Researcher: How does a nanobody grip a site that is partly extended loop, with exposed backbone, and partly helical surface, where nonpolar side chains lie among charged ones? The target is a bacterial protein annotated as Pathogenicity locus, possibly a single domain of it.

Target sequence: MPRAPAALPRDVAAELLRIPGIGRAMAGDLHALGIRRVADLVEADPQVLYERLCRLSGARQDPCVLYTFRCAVYFSRHTAHDPELLKWWNWKDRT

Starting nanobody: QLQLVESGGGLVQAGGSLRLSCTASGSALAMGWFRQGPGKEREFVAYITLIVGNTYYADSVKGRFTISRDNAKNTLYLQMNSLKSEDTAVYYCAAITGVGNWQFNVWGKGTRVTVSS

A model of the two together, with the target as the first chain:
Amino acid sequence: MPRAPAALPRDVAAELLRIPGIGRAMAGDLHALGIRRVADLVEADPQVLYERLCRLSGARQDPCVLYTFRCAVYFSRHTAHDPELLKWWNWKDRT
Amino acid sequence: QLQLVESGGGLVQAGGSLRLSCTASGSALAMGWFRQGPGKEREFVAYITLIVGNTYYADSVKGRFTISRDNAKNTLYLQMNSLKSEDTAVYYCAAITGVGNWQFNVWGKGTRVTVSS
């Protein structure tokens, strides 16, 4: 079966790729969850995003996805950031 | 494994309309349509994201084609209006099912659309 890359709208890609730990593949995941801009994450619940992604895919996803969503929500809620909290792996035990 | 079954293809006069359907056996992150015309490479037509229903179209079909989904029937549609001979192609339903991999990875067998002058 051929694989074909899906386009991300340029404005969505430009916004979401600003987020620490979010490459183009994860930006696609956020896009599928209805996230178009960093501001859309301000009111988001990372656990809800993770659970929806698992349901959409039909499989439990690697917990690193949840940690990355936690980091992304933190990023969206602040204009100045603690550099350690921009590292998604530091979100394993922090909510 | 997700299965996709297209229907609705056929012969139609230029300027006419046709509606394609694709029934899905399960969930996906997004679904869409591609087409392959005679002697051409497969090209993107449209996709829709399945939670919020955001739609995206190739420039060549924008304003003439509408992608939509009936969630209750788990069915994707492509409404094709103002058809042109250039729209003659096999149309493929496709889905994105992989997290962390934003690409279409599940395909139907295709349905043929022929637009005559």
């Amino acid at each position: 079966m051929p694989r074909a890359p899906a386009a991300l709208p340029r404005d969505v890609a430009a916004e979401l790729l600003r987020i620490p730990g979010i490459g183009r593949a994860m930006a696609g995941d956020l896009h599928a969850l209805g996230i178009r801009r960093v501001a859309d994450l301000v009111e988001a619940d990372p656990q809800v995003l993770y659970e929806r992604l698992c349901r959409l895919s039909g499989a439990r996803q690697d917990p690193c996805v949840l940690y990355t969503f936690r980091c992304a929500v933190y990023f969206s809620r602040h204009t100045a950031h603690d550099p350690e909290l921009l590292k998604w792996w530091n979100w394993k035990d922090r909510t | 494994q997700l299965q996709l079954v297209e229907s609705g293809g056929g012969l139609v006069q230029a300027g006419g309309s046709l509606r394609l359907s694709c029934t899905a056996s399960g969930s996906a992150l997004a679904m869409g349509w591609f087409r392959q015309g005679p002697g051409k490479e497969r090209e993107f037509v449209a996709y829709i994201t399945l939670i919020v229903g955001n739609t995206y179209y190739a420039d060549s079909v924008k304003g003439r084609f509408t992608i939509s989904r009936d969630n209750a029937k788990n069915t994707l549609y492509l409404q094709m209006n103002s058809l042109k001979s250039e729209d003659t192609a096999v149309y493929y339903c496709a889905a994105i099912t992989g997290v962390g991999n934003w690409q279409f990875n599940v395909w139907g067998k295709g349905t043929r659309v022929t637009v005559s002058s």

Modeller: It has to satisfy polar groups while covering nonpolar surface. Every structure and outcome here comes from computational prediction, with no measurement of binding behind it. Numbering is sequential along each chain and follows no antibody scheme. Each round is compared with the parent sequence, meaning the best design so far.

Researcher: Start with W102Y, in the binder's CDR3 loop.

Modeller: W102 lies against target A6, L8, G28, H31 and A32, and its backbone hydrogen-bonds to that of A6. Tyrosine ranks far worse, and the binder can no longer be placed reliably. A single ring probably cannot span the target's loop and helix as the indole does.

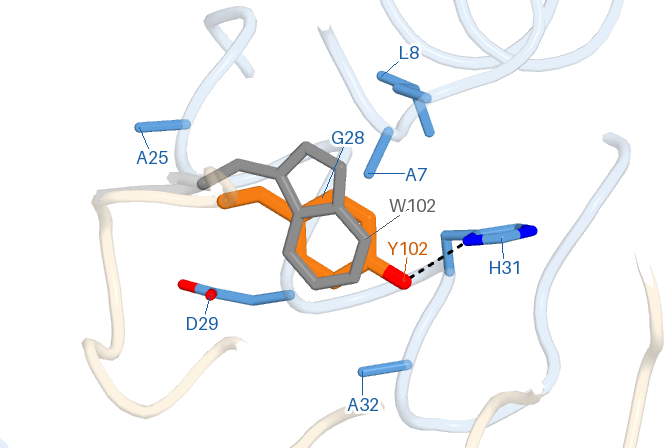
Binder W102Y near target L8, G28, H31 and A32, with the old side chain gray, the new one orange and target residues blue. Each close-up shows one of several predicted models, with close polar atoms joined by dashes; only those that persist from model to model count as bonds in the text.

Researcher: What about W102Q, at the same spot between loop and helix?

Modeller: It is predicted to be very damaging, with no dependable binding mode. Glutamine can donate a hydrogen bond, as tryptophan can, but presumably lacks the broad nonpolar face needed here.

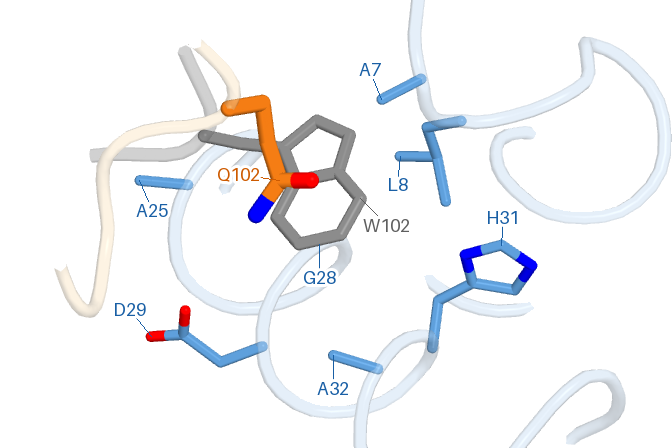
Binder W102Q with target L8, G28, H31 and A32.

Researcher: How does V99K fare in the same loop?

Modeller: V99 contacts target L53 and Q61. Lysine ranks far worse and leaves the complex uncertain. A long, charged chain may be hard to accommodate beside the target's leucine.

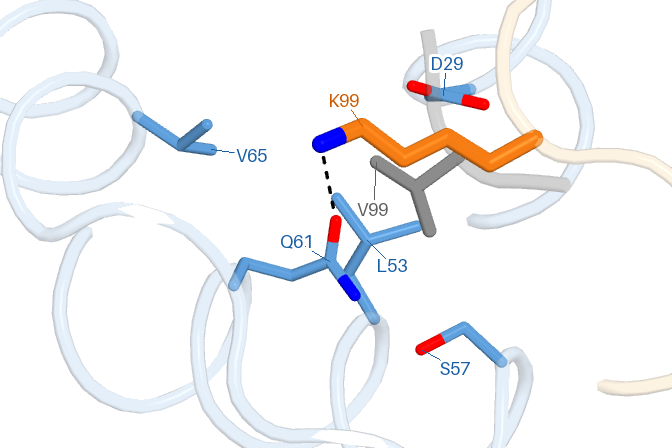
Binder V99K with target D29, L53 and Q61.

Researcher: And A28F, in CDR1?

Modeller: A28 only grazes target L56. The substitution is predicted to be harmless, but brings no advantage and is not kept. Phenylalanine also just brushes that leucine, so its bulk appears to go unused. Elsewhere, binder W102 gains a hydrogen bond to the target A7 backbone.

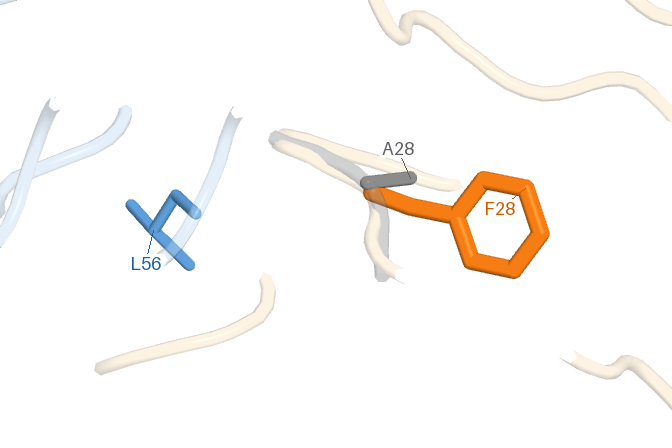
Binder A28F beside target L56.

Researcher: What happens with G100Y?

Modeller: G100 hydrogen-bonds through its backbone to target D29. Tyrosine is predicted to be very harmful, and no trustworthy pose emerges. That close approach may leave no room for a ring, or the loop may need glycine's freedom to bend.

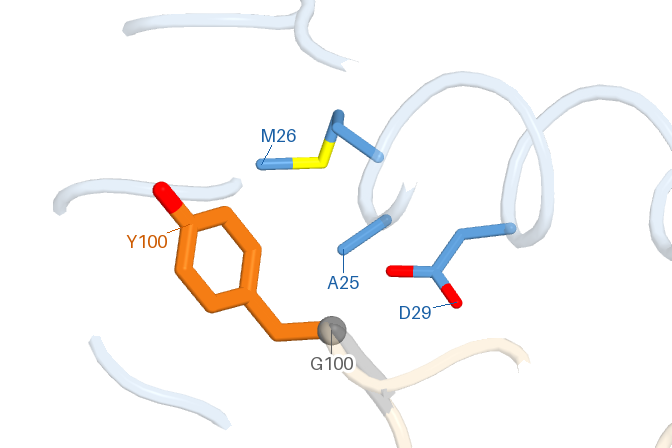
Binder G100Y with target A25, M26 and D29.

Researcher: Suppose V99A shortens the valine that meets target L53 and Q61.

Modeller: It ranks about the same, so valine stays. Alanine reaches both target residues, which suggests that a small nonpolar group is enough here.

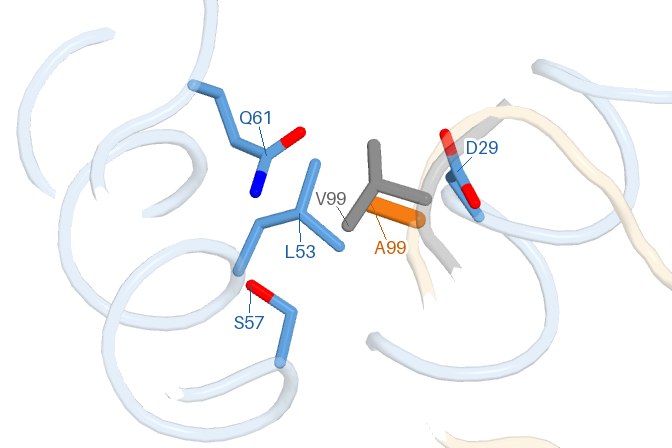
Binder V99A with target L53, S57 and Q61.

Researcher: What does W102M do in place of the indole between target L8 and H31?

Modeller: It ranks far worse, with no reliable placement. Methionine is nonpolar but thin and flexible. Taken with tyrosine and glutamine, it implies that tryptophan's size and flat shape matter, beyond being merely aromatic or hydrophobic.

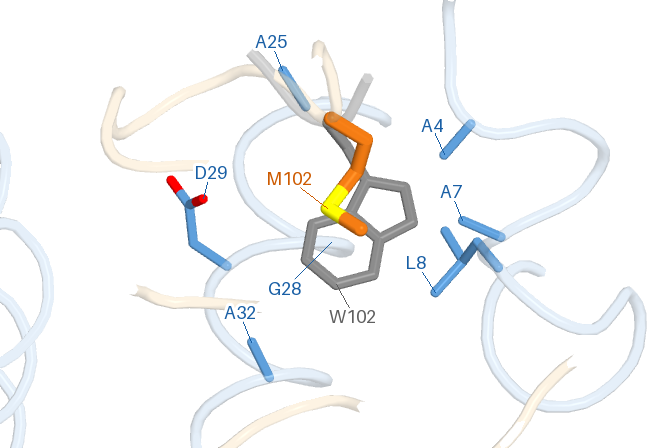
Binder W102M with target L8, G28 and A32.

Researcher: And Y47N, at the start of CDR2?

Modeller: Y47 hydrogen-bonds to target H31 and the backbone of target A7. Asparagine is predicted to be highly damaging, and the docking becomes uncertain. Its amide can form hydrogen bonds, but is probably too short to bridge those partners.

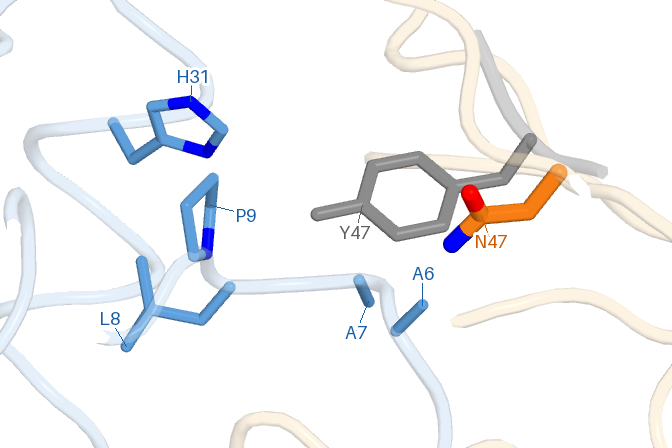
Binder Y47N with target A7, P9 and H31.

Researcher: Further along CDR2, what about V52G?

Modeller: V52 rests against target G34, just past a helix. Glycine ranks better and enters the parent sequence. It hardly meets G34, but binder N54 now reaches target R36, and binder W102 gains a hydrogen bond to the target A6 backbone. Binder Y47 loses its bond to target A7. Removing the branched side chain may let the loop settle differently.

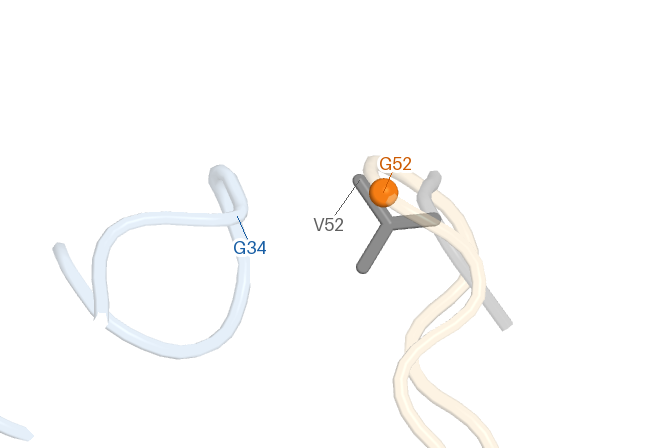
Binder V52G beside target G34.

Researcher: How does G52A/F104Y compare with that?

Modeller: G52 skims target G34, while F104 contacts target A6. The pair ranks worse and is dropped. A52 lightly touches target A32 and G34, and Y104 lies along target A4, P5 and A6, with a backbone bond to A4. Other contacts appear too, but binder F34, I51 and N54 lose target A4, L33 and R36 respectively. Those losses may outweigh the gains, though neither substitution can be blamed alone.

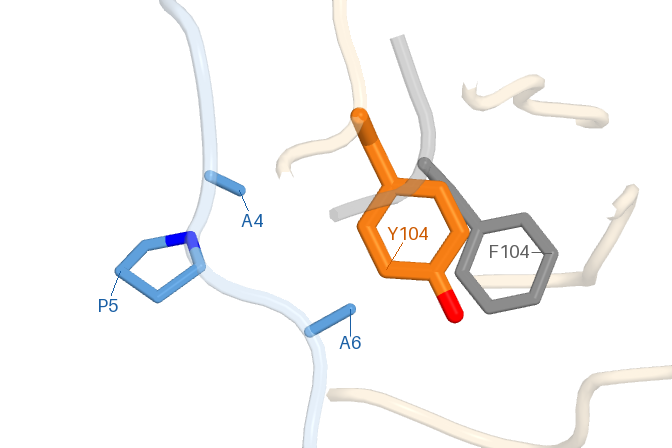
Binder F104Y with target A4, P5 and A6.

Researcher: What about L50S?

Modeller: L50 makes only glancing contact with target L56. Serine ranks far better and is carried forward. Although smaller, it sits more snugly against that leucine. Its neighbour I51 gains backbone-to-backbone hydrogen bonds with target A32 and G34, and binder Y47 meets target P9, while binder L29 loses target S57. The likely explanation is that less bulk lets CDR2 come close enough to pair with the backbone at the helix end.

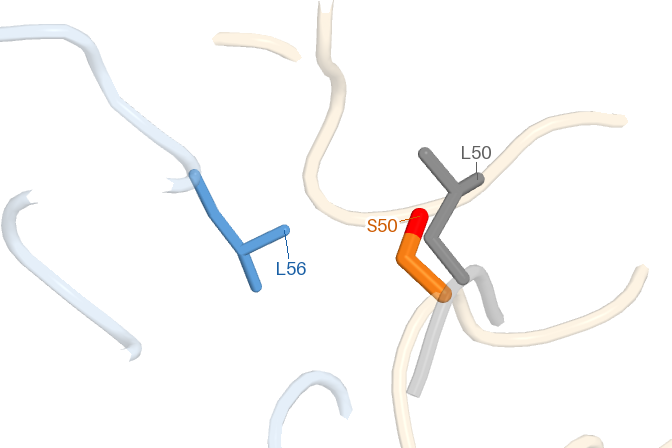
Binder L50S beside target L56.

Researcher: And Y56A, at the binder's own position 56?

Modeller: That tyrosine covers target P9 and H31. Alanine is predicted to be harmful. It scarcely reaches P9, and binder Y47 loses that proline too. Some contacts form elsewhere, but they apparently do not make up for uncovering its nonpolar ring.

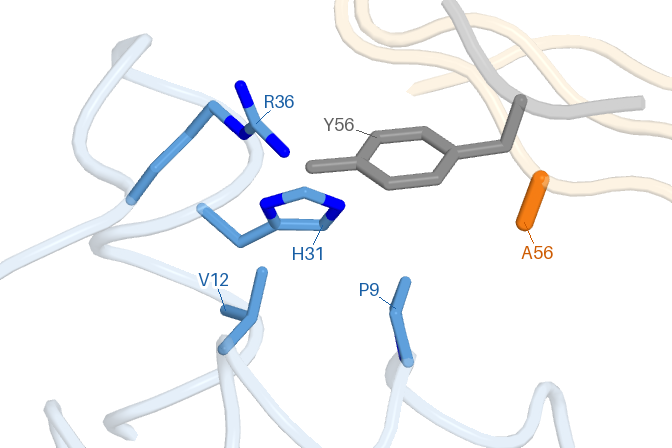
Binder Y56A with target P9, V12 and H31.

Researcher: Back in CDR1, what does L29Y do?

Modeller: L29 nestles against target A32 and L56. Tyrosine ranks far worse. It keeps both contacts and adds target S57, but binder S27 loses target L56, and target A32 loses its contact with binder T49 and its backbone bond with binder I51. The ring seems to wedge its neighbours away.

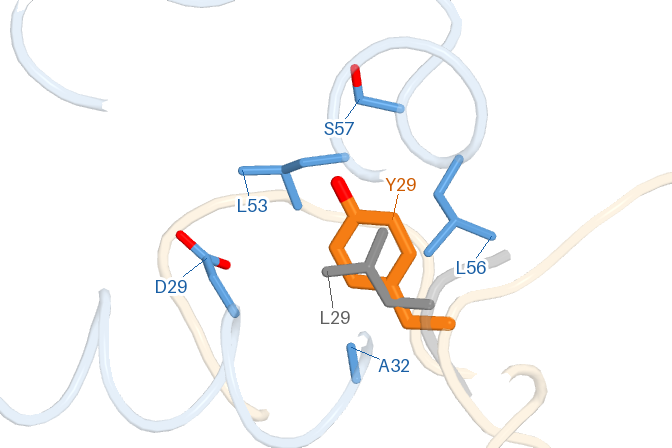
Binder L29Y with target A32, L56 and S57.

Researcher: What about N54E/Y56L together?

Modeller: N54 touches target R36, and Y56 touches target P9 and H31. The pair is predicted to be advantageous and joins the parent sequence. E54 forms a salt bridge with target R36 and contacts H31, while the new leucine meets target A7 and P9. Among other shifts, binder A28 gains a backbone bond with target L56, and binder I51 loses its bond with target G34. Charge pairing and nonpolar cover are both plausible contributors, but this round cannot separate them.

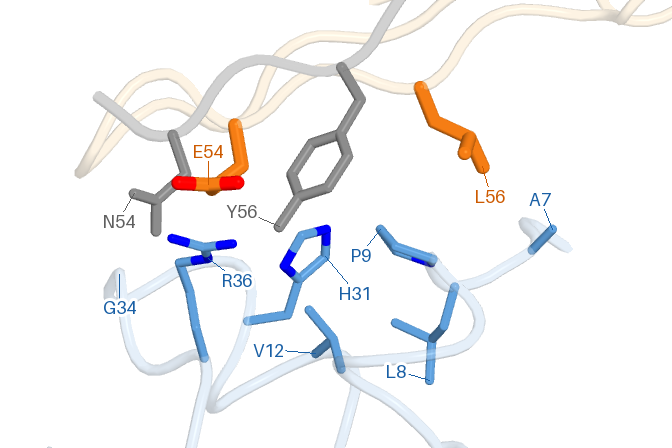
Binder N54E/Y56L with target A7, P9, H31 and R36.

Researcher: Then what if E54M replaces the glutamate paired with target R36?

Modeller: It is predicted to be tolerated, with no real change in rank, so glutamate remains. Methionine lies against target H31, G34 and R36 without a salt bridge. The charge therefore looks dispensable, and a long side chain's packing may serve equally well.

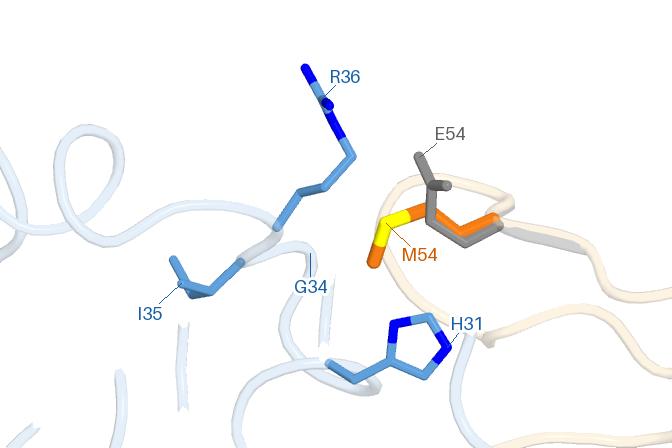
Binder E54M with target H31, G34 and R36.

Researcher: How about A28M?

Modeller: A28 now shares a backbone hydrogen bond with target L56. Methionine ranks level with the parent sequence and is not adopted. The bond persists, as one might expect of an interaction that does not use the side chain.

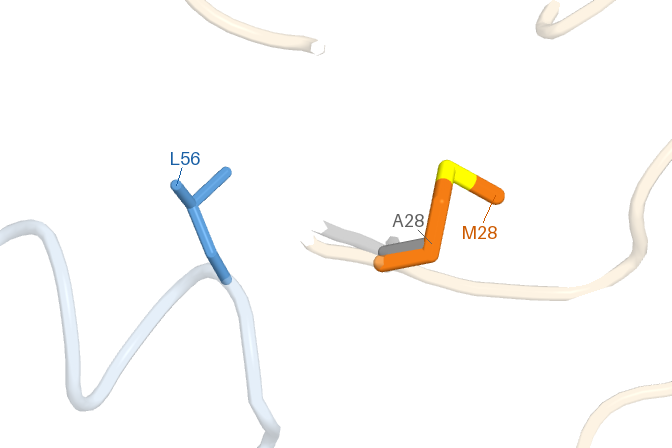
Binder A28M beside target L56.

Researcher: And L29F?

Modeller: In this parent sequence, L29 contacts target A32, L53, L56 and S57. Phenylalanine is predicted to be very damaging. It keeps those partners and some contacts form elsewhere, but binder S27 and A28 lose their hold on target L56, and binder Y47 loses its bond to target A7. Since tyrosine also fares badly, ring bulk is a likelier cause than the hydroxyl.

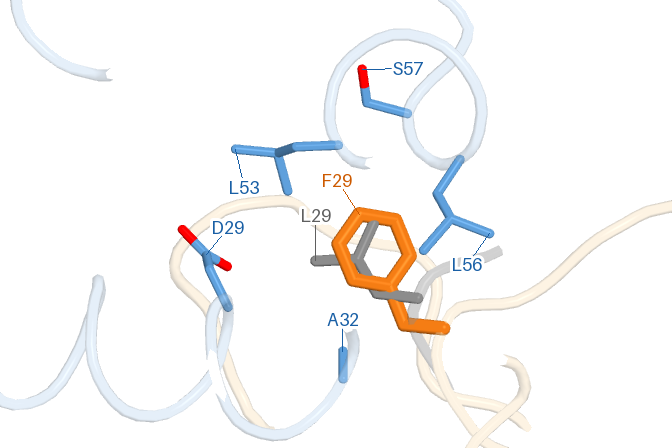
Binder L29F with target A32, L53, L56 and S57.

Researcher: What does N105Y do, late in CDR3?

Modeller: N105 sits against target R3, in the N-terminal segment. Tyrosine ranks far worse, leaving no credible arrangement of the complex. Crowding is possible, but there are no reliable new contacts to explain the result.

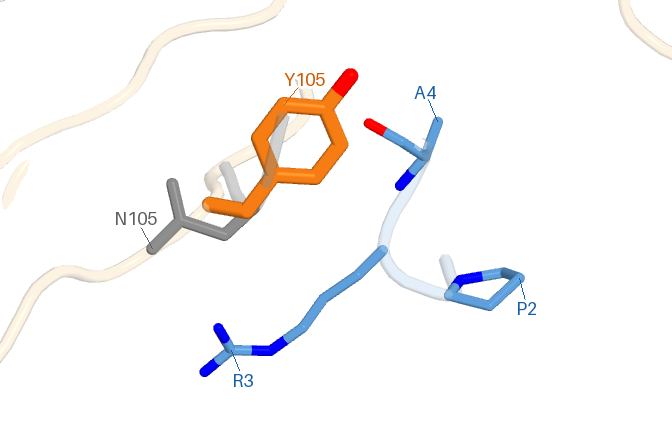
Binder N105Y, laid onto the earlier design's pose, with target P2, R3 and A4.

Researcher: How does V99K behave in the present parent sequence?

Modeller: Valine still contacts target L53 and Q61, and lysine ranks worse. This time there is a pose to read: K99 only brushes target R3 and Q61, and binder R42, I51 and G100 lose hydrogen bonds to target P2, A32 and D29 respectively. Lysine seems to abandon the nonpolar contact and unsettle the wider interface.

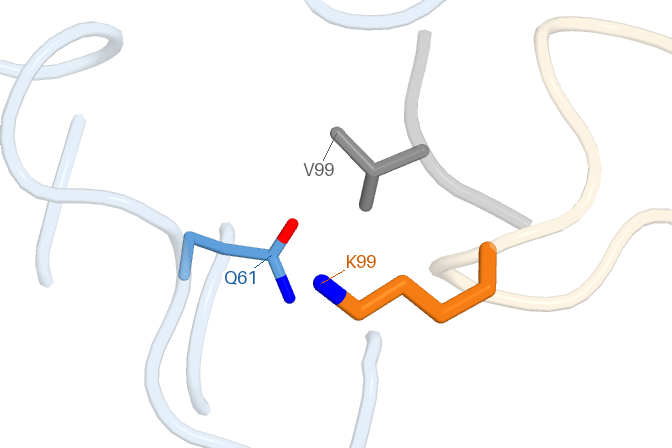
Binder V99K beside target Q61, with the old binder laid onto the new pose.

Researcher: Which design ranks best overall?

Modeller: The one carrying L50S/V52G/N54E/Y56L. It ranks far better than the start, and its interface is predicted with confidence.

Final nanobody: QLQLVESGGGLVQAGGSLRLSCTASGSALAMGWFRQGPGKEREFVAYITSIGGETLYADSVKGRFTISRDNAKNTLYLQMNSLKSEDTAVYYCAAITGVGNWQFNVWGKGTRVTVSS

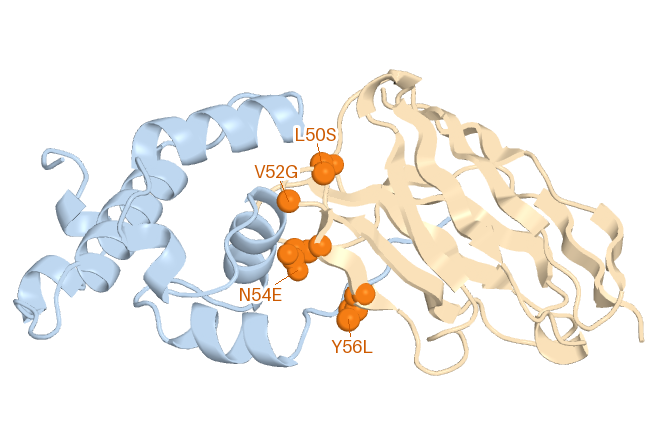
The whole final complex, with the target pale blue, the binder pale orange and the side chains that differ from the start as orange spheres.

Researcher: So what does this target want from a binder?

Modeller: The predictions favor tryptophan at binder position 102, spanning the target's N-terminal segment and the helix around H31, with binder Y47 bridging the same regions through hydrogen bonds. They favor glycine at 100 beside target D29, a small nonpolar residue at 99, and leucine at 29 against the target's nonpolar helical surface. Backbone bonds from binder A28, I51, W102 and F104 tie the modelled interface together.

In and around CDR2, they favor small residues, serine at 50 and glycine at 52, and enough side chain at 56 to cover target P9. Binder position 54 accepts glutamate or methionine, and 28 takes larger residues without benefit. The binder changes to avoid are replacing W102, shortening Y47 to asparagine or position 56 to alanine, and placing lysine at 99, aromatic rings at 29, or tyrosine at 100 or 105.